Biochemist: Which surface of the target does this binder cover? The target is the medium/long-chain acyl-CoA thioesterase YigI from Bacillales, and the binder is a 77-residue minibinder.

Target sequence: MAIDRAALLKLLNSPRYHQFLDLELEELGEDSIKLRLPFKEDFLGDEAGTYIHGGIIASLIDIAGDFALITSFGRGLPTIDLRIDYLRPALKEDLIASAVVVKKGRTLGISDITITNEAGQKIAIGRGLYSTAAPKGNH

Starting binder sequence: PPELDAREWFELIREKAERYGLSSDQEEQLFEADLEWRRAGRALVRSGGTDPAYRARHRQKNAELYELLMRHVRANQ

Structural biologist: It covers a helix near the target's N-terminus, along with a neighboring strand and loops, using its own first and second helices. The structures and every change in binding are computed, and none has been confirmed by measurement. Each round compares a substitution with the reference, meaning the best design so far.

Biochemist: Would L35Y, in binder helix 2, hurt the grip on the target?

Structural biologist: Yes, predicted binding weakens greatly, so Leu35 stays. The leucine rests against Glu24 on the target's strand, whereas the tyrosine variant has no reliable docked position. The larger ring may not fit there.

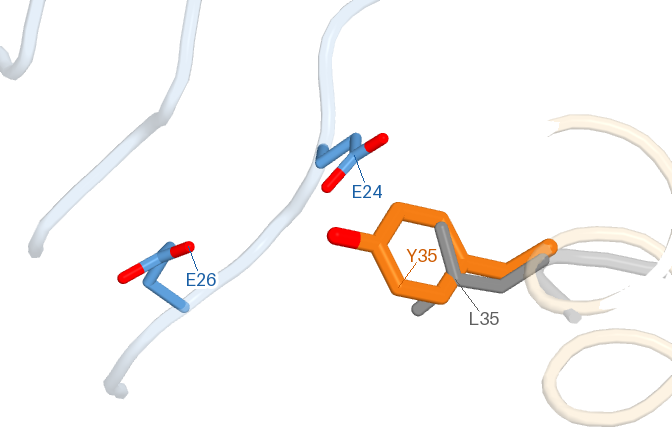
L35Y laid onto the earlier design's pose, with the old side chain in gray, the new one in orange, and target Glu24 and Glu26 in blue. These views use one predicted model apiece and draw its polar contacts as dashes; the text counts only contacts that most of the models share.

Biochemist: Does F10V, in helix 1, do anything to binding?

Structural biologist: Yes, it is expected to weaken it sharply. Binder Phe10 lies against Lys10, Asn13 and Ser14 of the target helix. With valine the binder cannot be placed with confidence, perhaps because a short, branched side chain cannot cover that patch. Phe10 is kept.

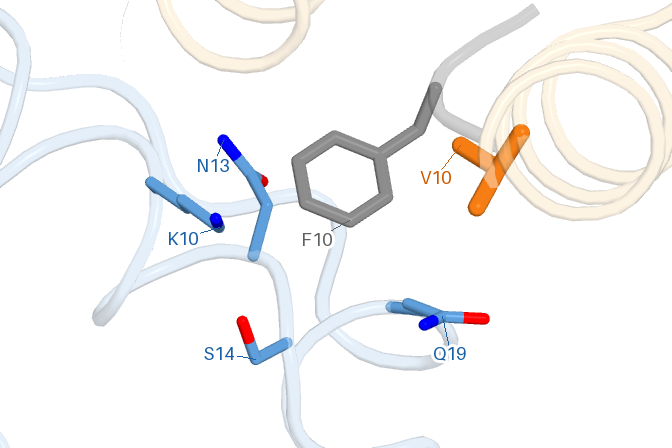
F10V beside target Lys10, Asn13, Ser14 and Gln19.

Biochemist: Would R38Y, in helix 2, be a step backward?

Structural biologist: Yes, a large one in the prediction, and the reference stands. Binder Arg38 forms a salt bridge with target Asp22 and a hydrogen bond to the backbone of target Leu23. The variant's placement is uncertain, but tyrosine has no positive charge to offer that loop, which is a plausible cause.

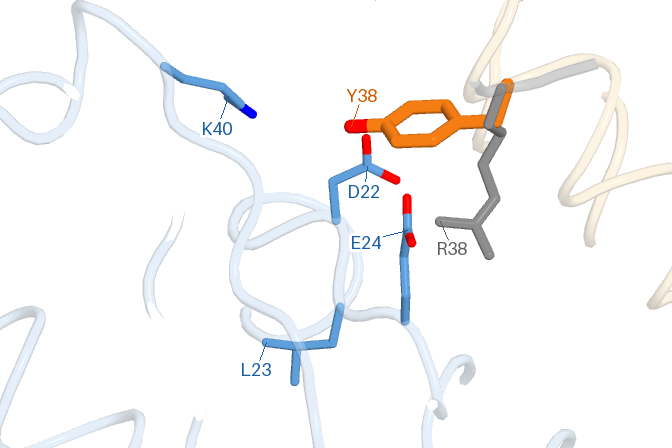
R38Y laid onto the earlier pose, with target Asp22, Leu23, Glu24 and Lys40.

Biochemist: What is the expected outcome of F10H relative to the reference?

Structural biologist: Likely much impaired, so it is dropped. No dependable arrangement replaces the packing of binder Phe10 on the target helix. Histidine is aromatic but smaller and more polar, which suggests that a ring alone is not enough.

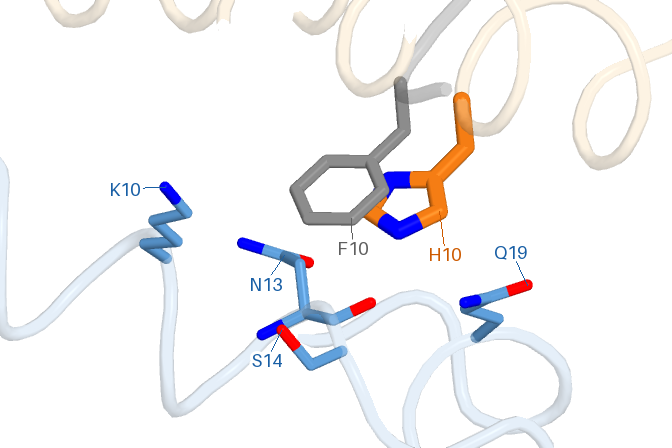
F10H with target Lys10, Asn13, Ser14 and Gln19.

Biochemist: Would R7D, in helix 1, loosen the binder's hold?

Structural biologist: Yes, modelled binding is far weaker, and Arg7 remains. It sits near the like charge of target Arg16, yet packs against that residue and target Gln19, hydrogen bonding to the latter. Aspartate looks complementary on paper, but yields no trustworthy pose. Reach may matter more than charge here.

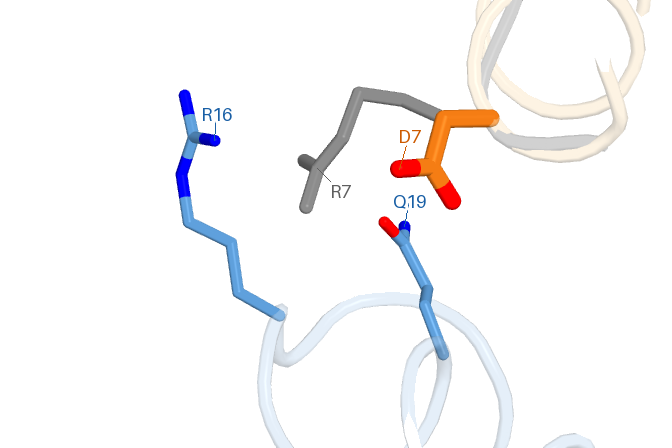
R7D laid onto the earlier pose, with target Arg16 and Gln19.

Biochemist: Does E27L, in helix 2, change binding at all?

Structural biologist: Yes, it greatly strengthens predicted binding, and this variant becomes the reference. Binder Glu27 forms a salt bridge with target Lys10, while leucine instead packs against target Ala6. I infer that this spot suits a nonpolar side chain. An exposed salt bridge often yields little, because both charges must shed some water to pair.

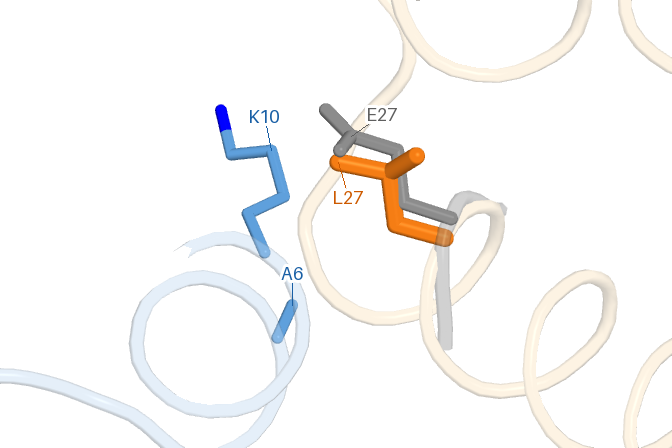
E27L beside target Ala6 and Lys10.

Biochemist: Would R7L set this binder back?

Structural biologist: Yes, computed binding worsens greatly, so arginine stays. Binder Arg7 packs against target Arg16 and Gln19, but leucine only grazes them and cannot hydrogen bond to Gln19. Removing the charge repulsion apparently does not make up for the lost contact.

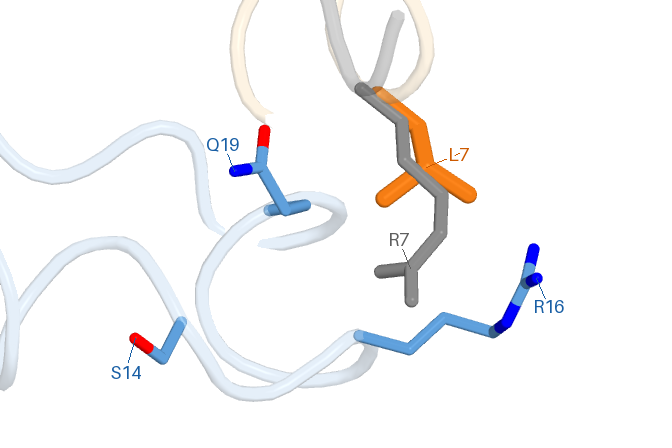
R7L with target Ser14, Arg16 and Gln19.

Biochemist: How should E28V, in helix 2, compare with the reference?

Structural biologist: Predicted binding is comparable, and the substitution is not adopted. In this reference, binder Glu28 lies against target Arg5 and Ala6, without the salt bridge to Arg5 seen in the starting design. Valine covers the same residues, which may explain the tie. Elsewhere, binder Arg7 loses its hydrogen bond to target Gln19.

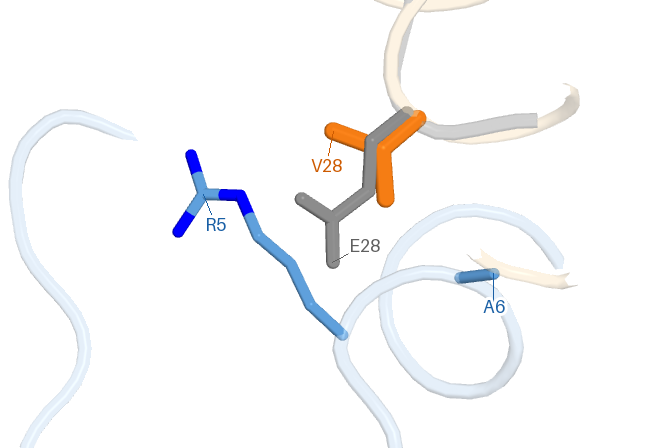
E28V beside target Arg5 and Ala6.

Biochemist: Would R14M, in helix 1, hurt the grip?

Structural biologist: No, it is predicted to improve it, and Met14 joins Leu27 in the reference. Binder Arg14 hydrogen bonds to target Ser14 in the starting design, but has no steady partner once Leu27 is present. Methionine settles against target Lys10, plausibly along the hydrocarbon part of that side chain. The gain comes even though binder Arg7 loses its hydrogen bond to target Gln19.

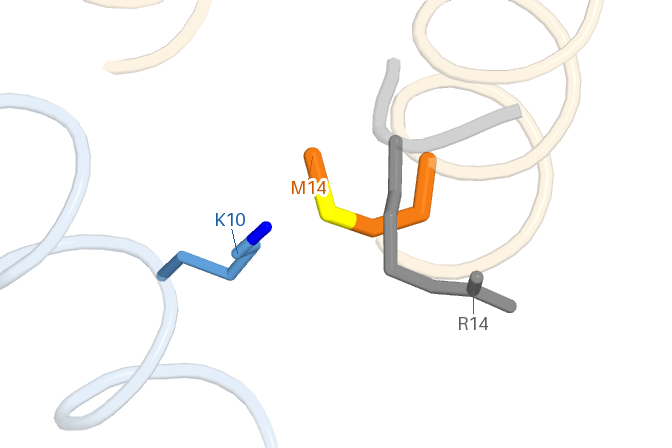
R14M beside target Lys10.

Biochemist: With Met14 in place, does E28V do anything?

Structural biologist: Not really, it is neutral in the prediction, so Glu28 stays. Either side chain rests against target Arg5 and Ala6, suggesting that the negative charge adds little. Binder Arg39 also comes near the like charge of target Arg36, with no evident net effect.

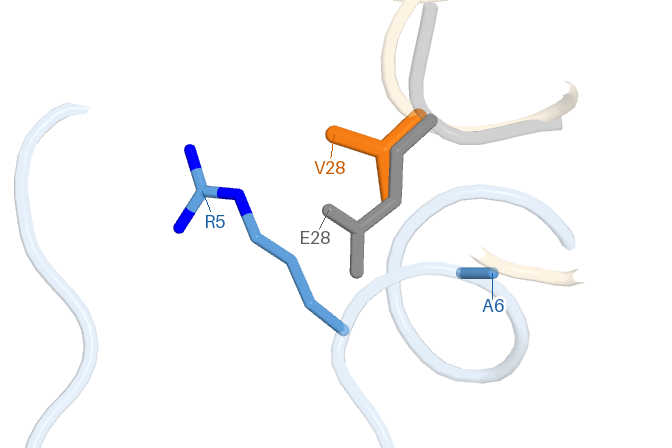
E28V with target Arg5 and Ala6.

Biochemist: Would R38H be a step backward?

Structural biologist: Yes, modelled binding falls steeply, and Arg38 is retained. Histidine touches target Asp22 and hydrogen bonds to it, but gives up the salt bridge and the bond to the backbone of target Leu23. Being shorter and mostly uncharged, it probably cannot engage the loop as fully.

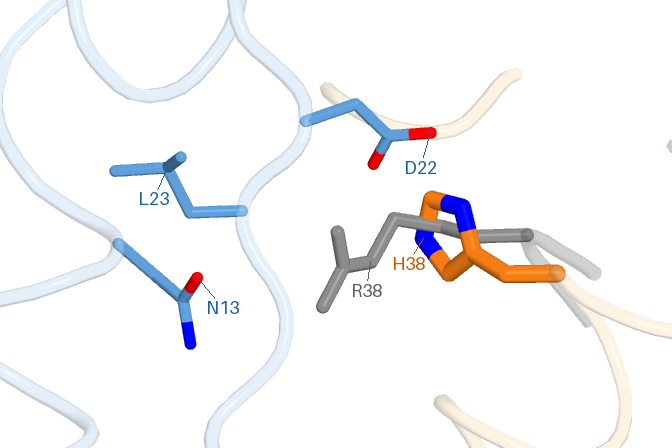
R38H with target Asn13, Asp22 and Leu23.

Biochemist: What is expected of F10Q against the reference?

Structural biologist: Likely severe impairment, so the reference holds. Binder Phe10 here covers target Asn13 and Ser14, whereas glutamine keeps only Asn13. Taken with valine and histidine, this points to a need for a large, nonpolar face against the target helix.

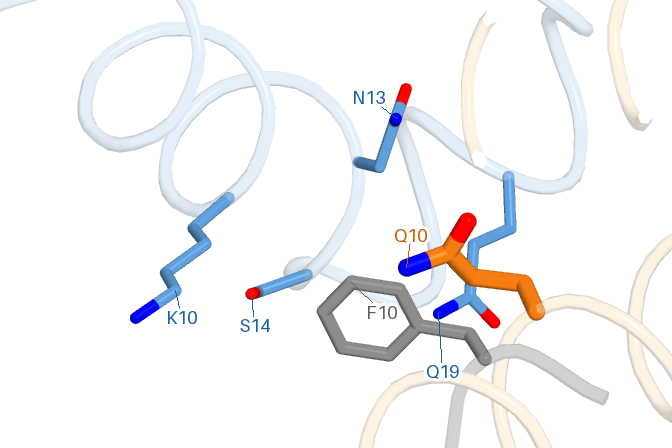
F10Q beside target Lys10, Asn13, Ser14 and Gln19.

Biochemist: Would F31N, in helix 2, weaken the binder's hold?

Structural biologist: Yes, by a wide predicted margin, and Phe31 stays. Its ring packs against target Leu9 and Lys10. Asparagine instead hydrogen bonds to the backbone of target Leu25, and the binder shifts. Binder Phe10 and Met14 now meet target Leu9, and binder Leu27 meets target Arg5. Meanwhile binder Arg7 leaves target Arg16, Phe10 leaves target Ser14, and binder Ser24 loses its hydrogen bond to target Asp4. The ring seems to keep the whole interface in register.

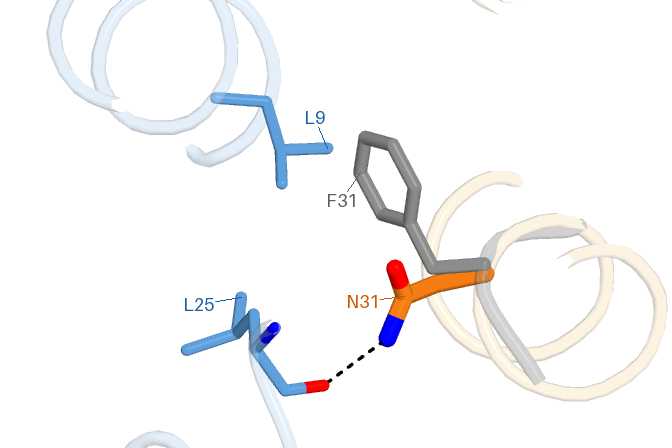
F31N with the old binder laid onto the new pose, showing target Leu9 and Leu25.

Biochemist: Does L27R make any difference to binding?

Structural biologist: Yes, computed binding is far weaker, so leucine is kept. Binder Leu27 only brushes target Ala6 in this reference, and the arginine variant has no well-defined placement. So light a contact does not explain so large a loss. A positive charge near target Lys10 may be unwelcome.

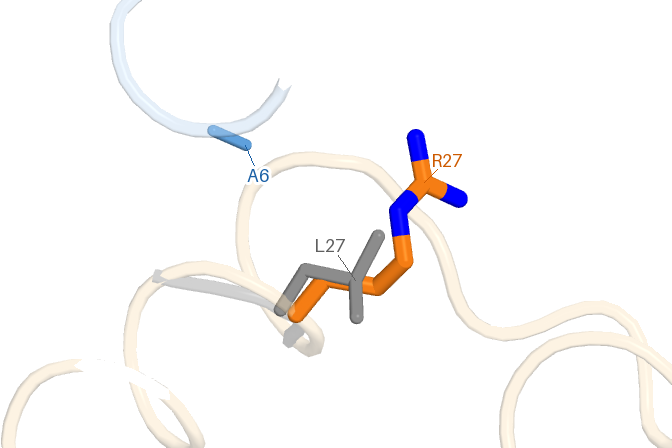
L27R laid onto the earlier pose, with target Ala6.

Biochemist: Would A17D, in helix 1, be a step backward?

Structural biologist: No, a predicted step forward, and Asp17 is carried into the reference with Met14 and Leu27. Binder Ala17 makes no consistent contact, while aspartate forms a salt bridge with target Lys10. Binder Leu27 now packs against that lysine too. The likely benefit is a partner for the lysine's charged tip while nonpolar residues flank its stem.

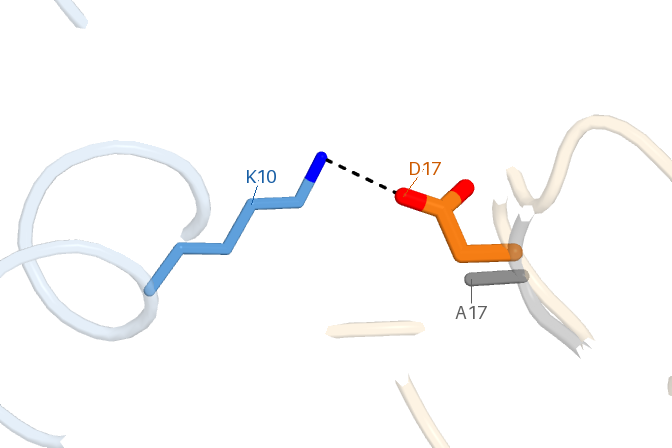
A17D beside target Lys10.

Biochemist: How is R38H expected to fare against this new reference?

Structural biologist: Likely impaired, though by less than before, and it is not kept. Histidine again trades arginine's salt bridge and backbone bond for packing and a hydrogen bond with target Asp22. Binder Leu27 also loses contact with target Lys10. The loop appears to prefer arginine in both backgrounds.

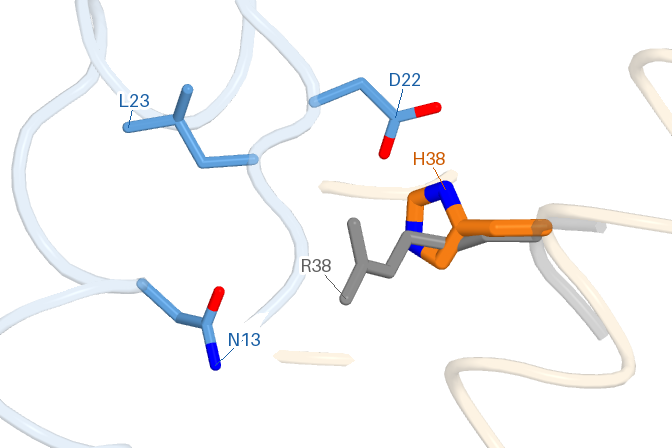
R38H beside target Asn13, Asp22 and Leu23.

Biochemist: Would S24Y, in helix 2, hurt the grip?

Structural biologist: Yes, it is predicted to weaken it greatly, so Ser24 remains. The serine hydrogen bonds to target Asp4, while tyrosine lies against target Asp4 and Ala6 without that bond. Added bulk seems a poor substitute for a small, well-placed hydroxyl.

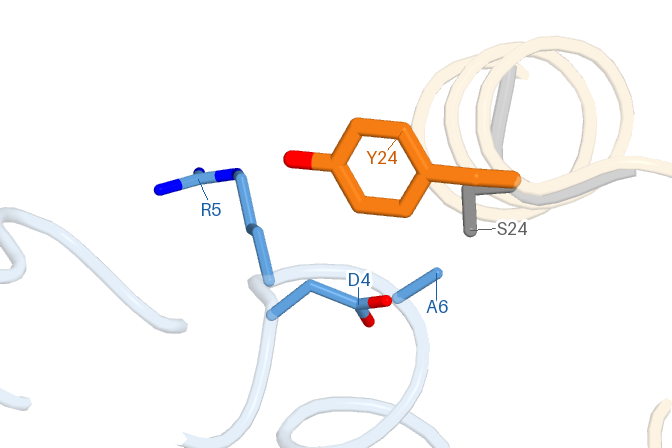
S24Y with target Asp4, Arg5 and Ala6.

Biochemist: Does R7D affect binding in the current background?

Structural biologist: Yes, it weakens modelled binding, and the reference is unchanged. This time aspartate can be placed, touching target Gln19 and hydrogen bonding to it, but it lacks arginine's packing against target Arg16. As with leucine, the shorter side chain may be the problem.

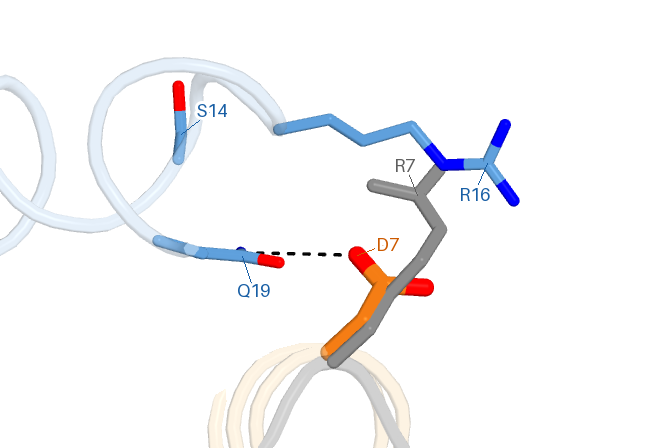
R7D with target Ser14, Arg16 and Gln19.

Biochemist: Would R42F, in helix 2, set the binder back?

Structural biologist: Yes, predicted binding is far worse, and Arg42 stays. It forms salt bridges with target Asp22 and Glu24 and leans on target Pro38. With phenylalanine, no convincing complex emerges, presumably because a nonpolar ring cannot satisfy that acidic patch.

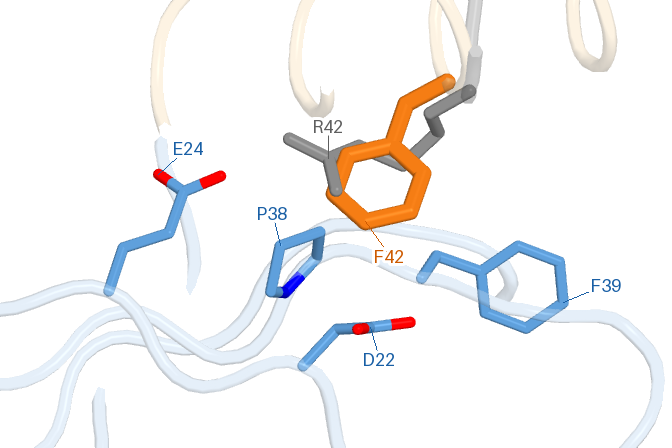
R42F with target Asp22, Glu24, Pro38 and Phe39.

Biochemist: Which design comes out best overall?

Structural biologist: The one carrying R14M, A17D and E27L. It is predicted to bind far better than the starting design, and its interface is modelled with confidence.

Final binder sequence: PPELDAREWFELIMEKDERYGLSSDQLEQLFEADLEWRRAGRALVRSGGTDPAYRARHRQKNAELYELLMRHVRANQ

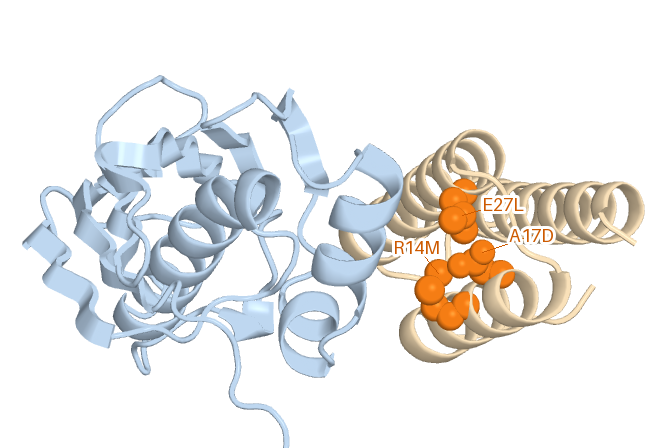
The whole final complex, with the target in pale blue, the binder in pale orange, and side chains that differ from the start as orange spheres.

Biochemist: So what does this target want from a binder?

Structural biologist: Along the target helix, the predictions favor nonpolar packing: binder Phe10 over target Asn13 and Ser14, binder Phe31 over target Leu9 and Lys10, and binder Leu27 by target Ala6. Target Lys10 is a focal point, with binder Met14, Leu27 and Phe31 around it and Asp17 pairing with its charge. At the ends of that helix, they favor a small hydrogen-bonding serine at binder position 24 and a long arginine at position 7, despite the nearby target Arg16.

At the acidic patch of target Asp22 and Glu24, they favor arginine at binder positions 38 and 42, and leucine over tyrosine at 35. Binder Arg39 and Arg46 form salt bridges with target Glu24 and Asp94 respectively, though no round tests their worth. Binder position 28 accepts either glutamate or valine.

On the binder, the predictions argue against smaller or polar replacements for the phenylalanines at 10 and 31, either charge at 27, shorter side chains at 7, and aromatic rings at 24, 35, 38 or 42.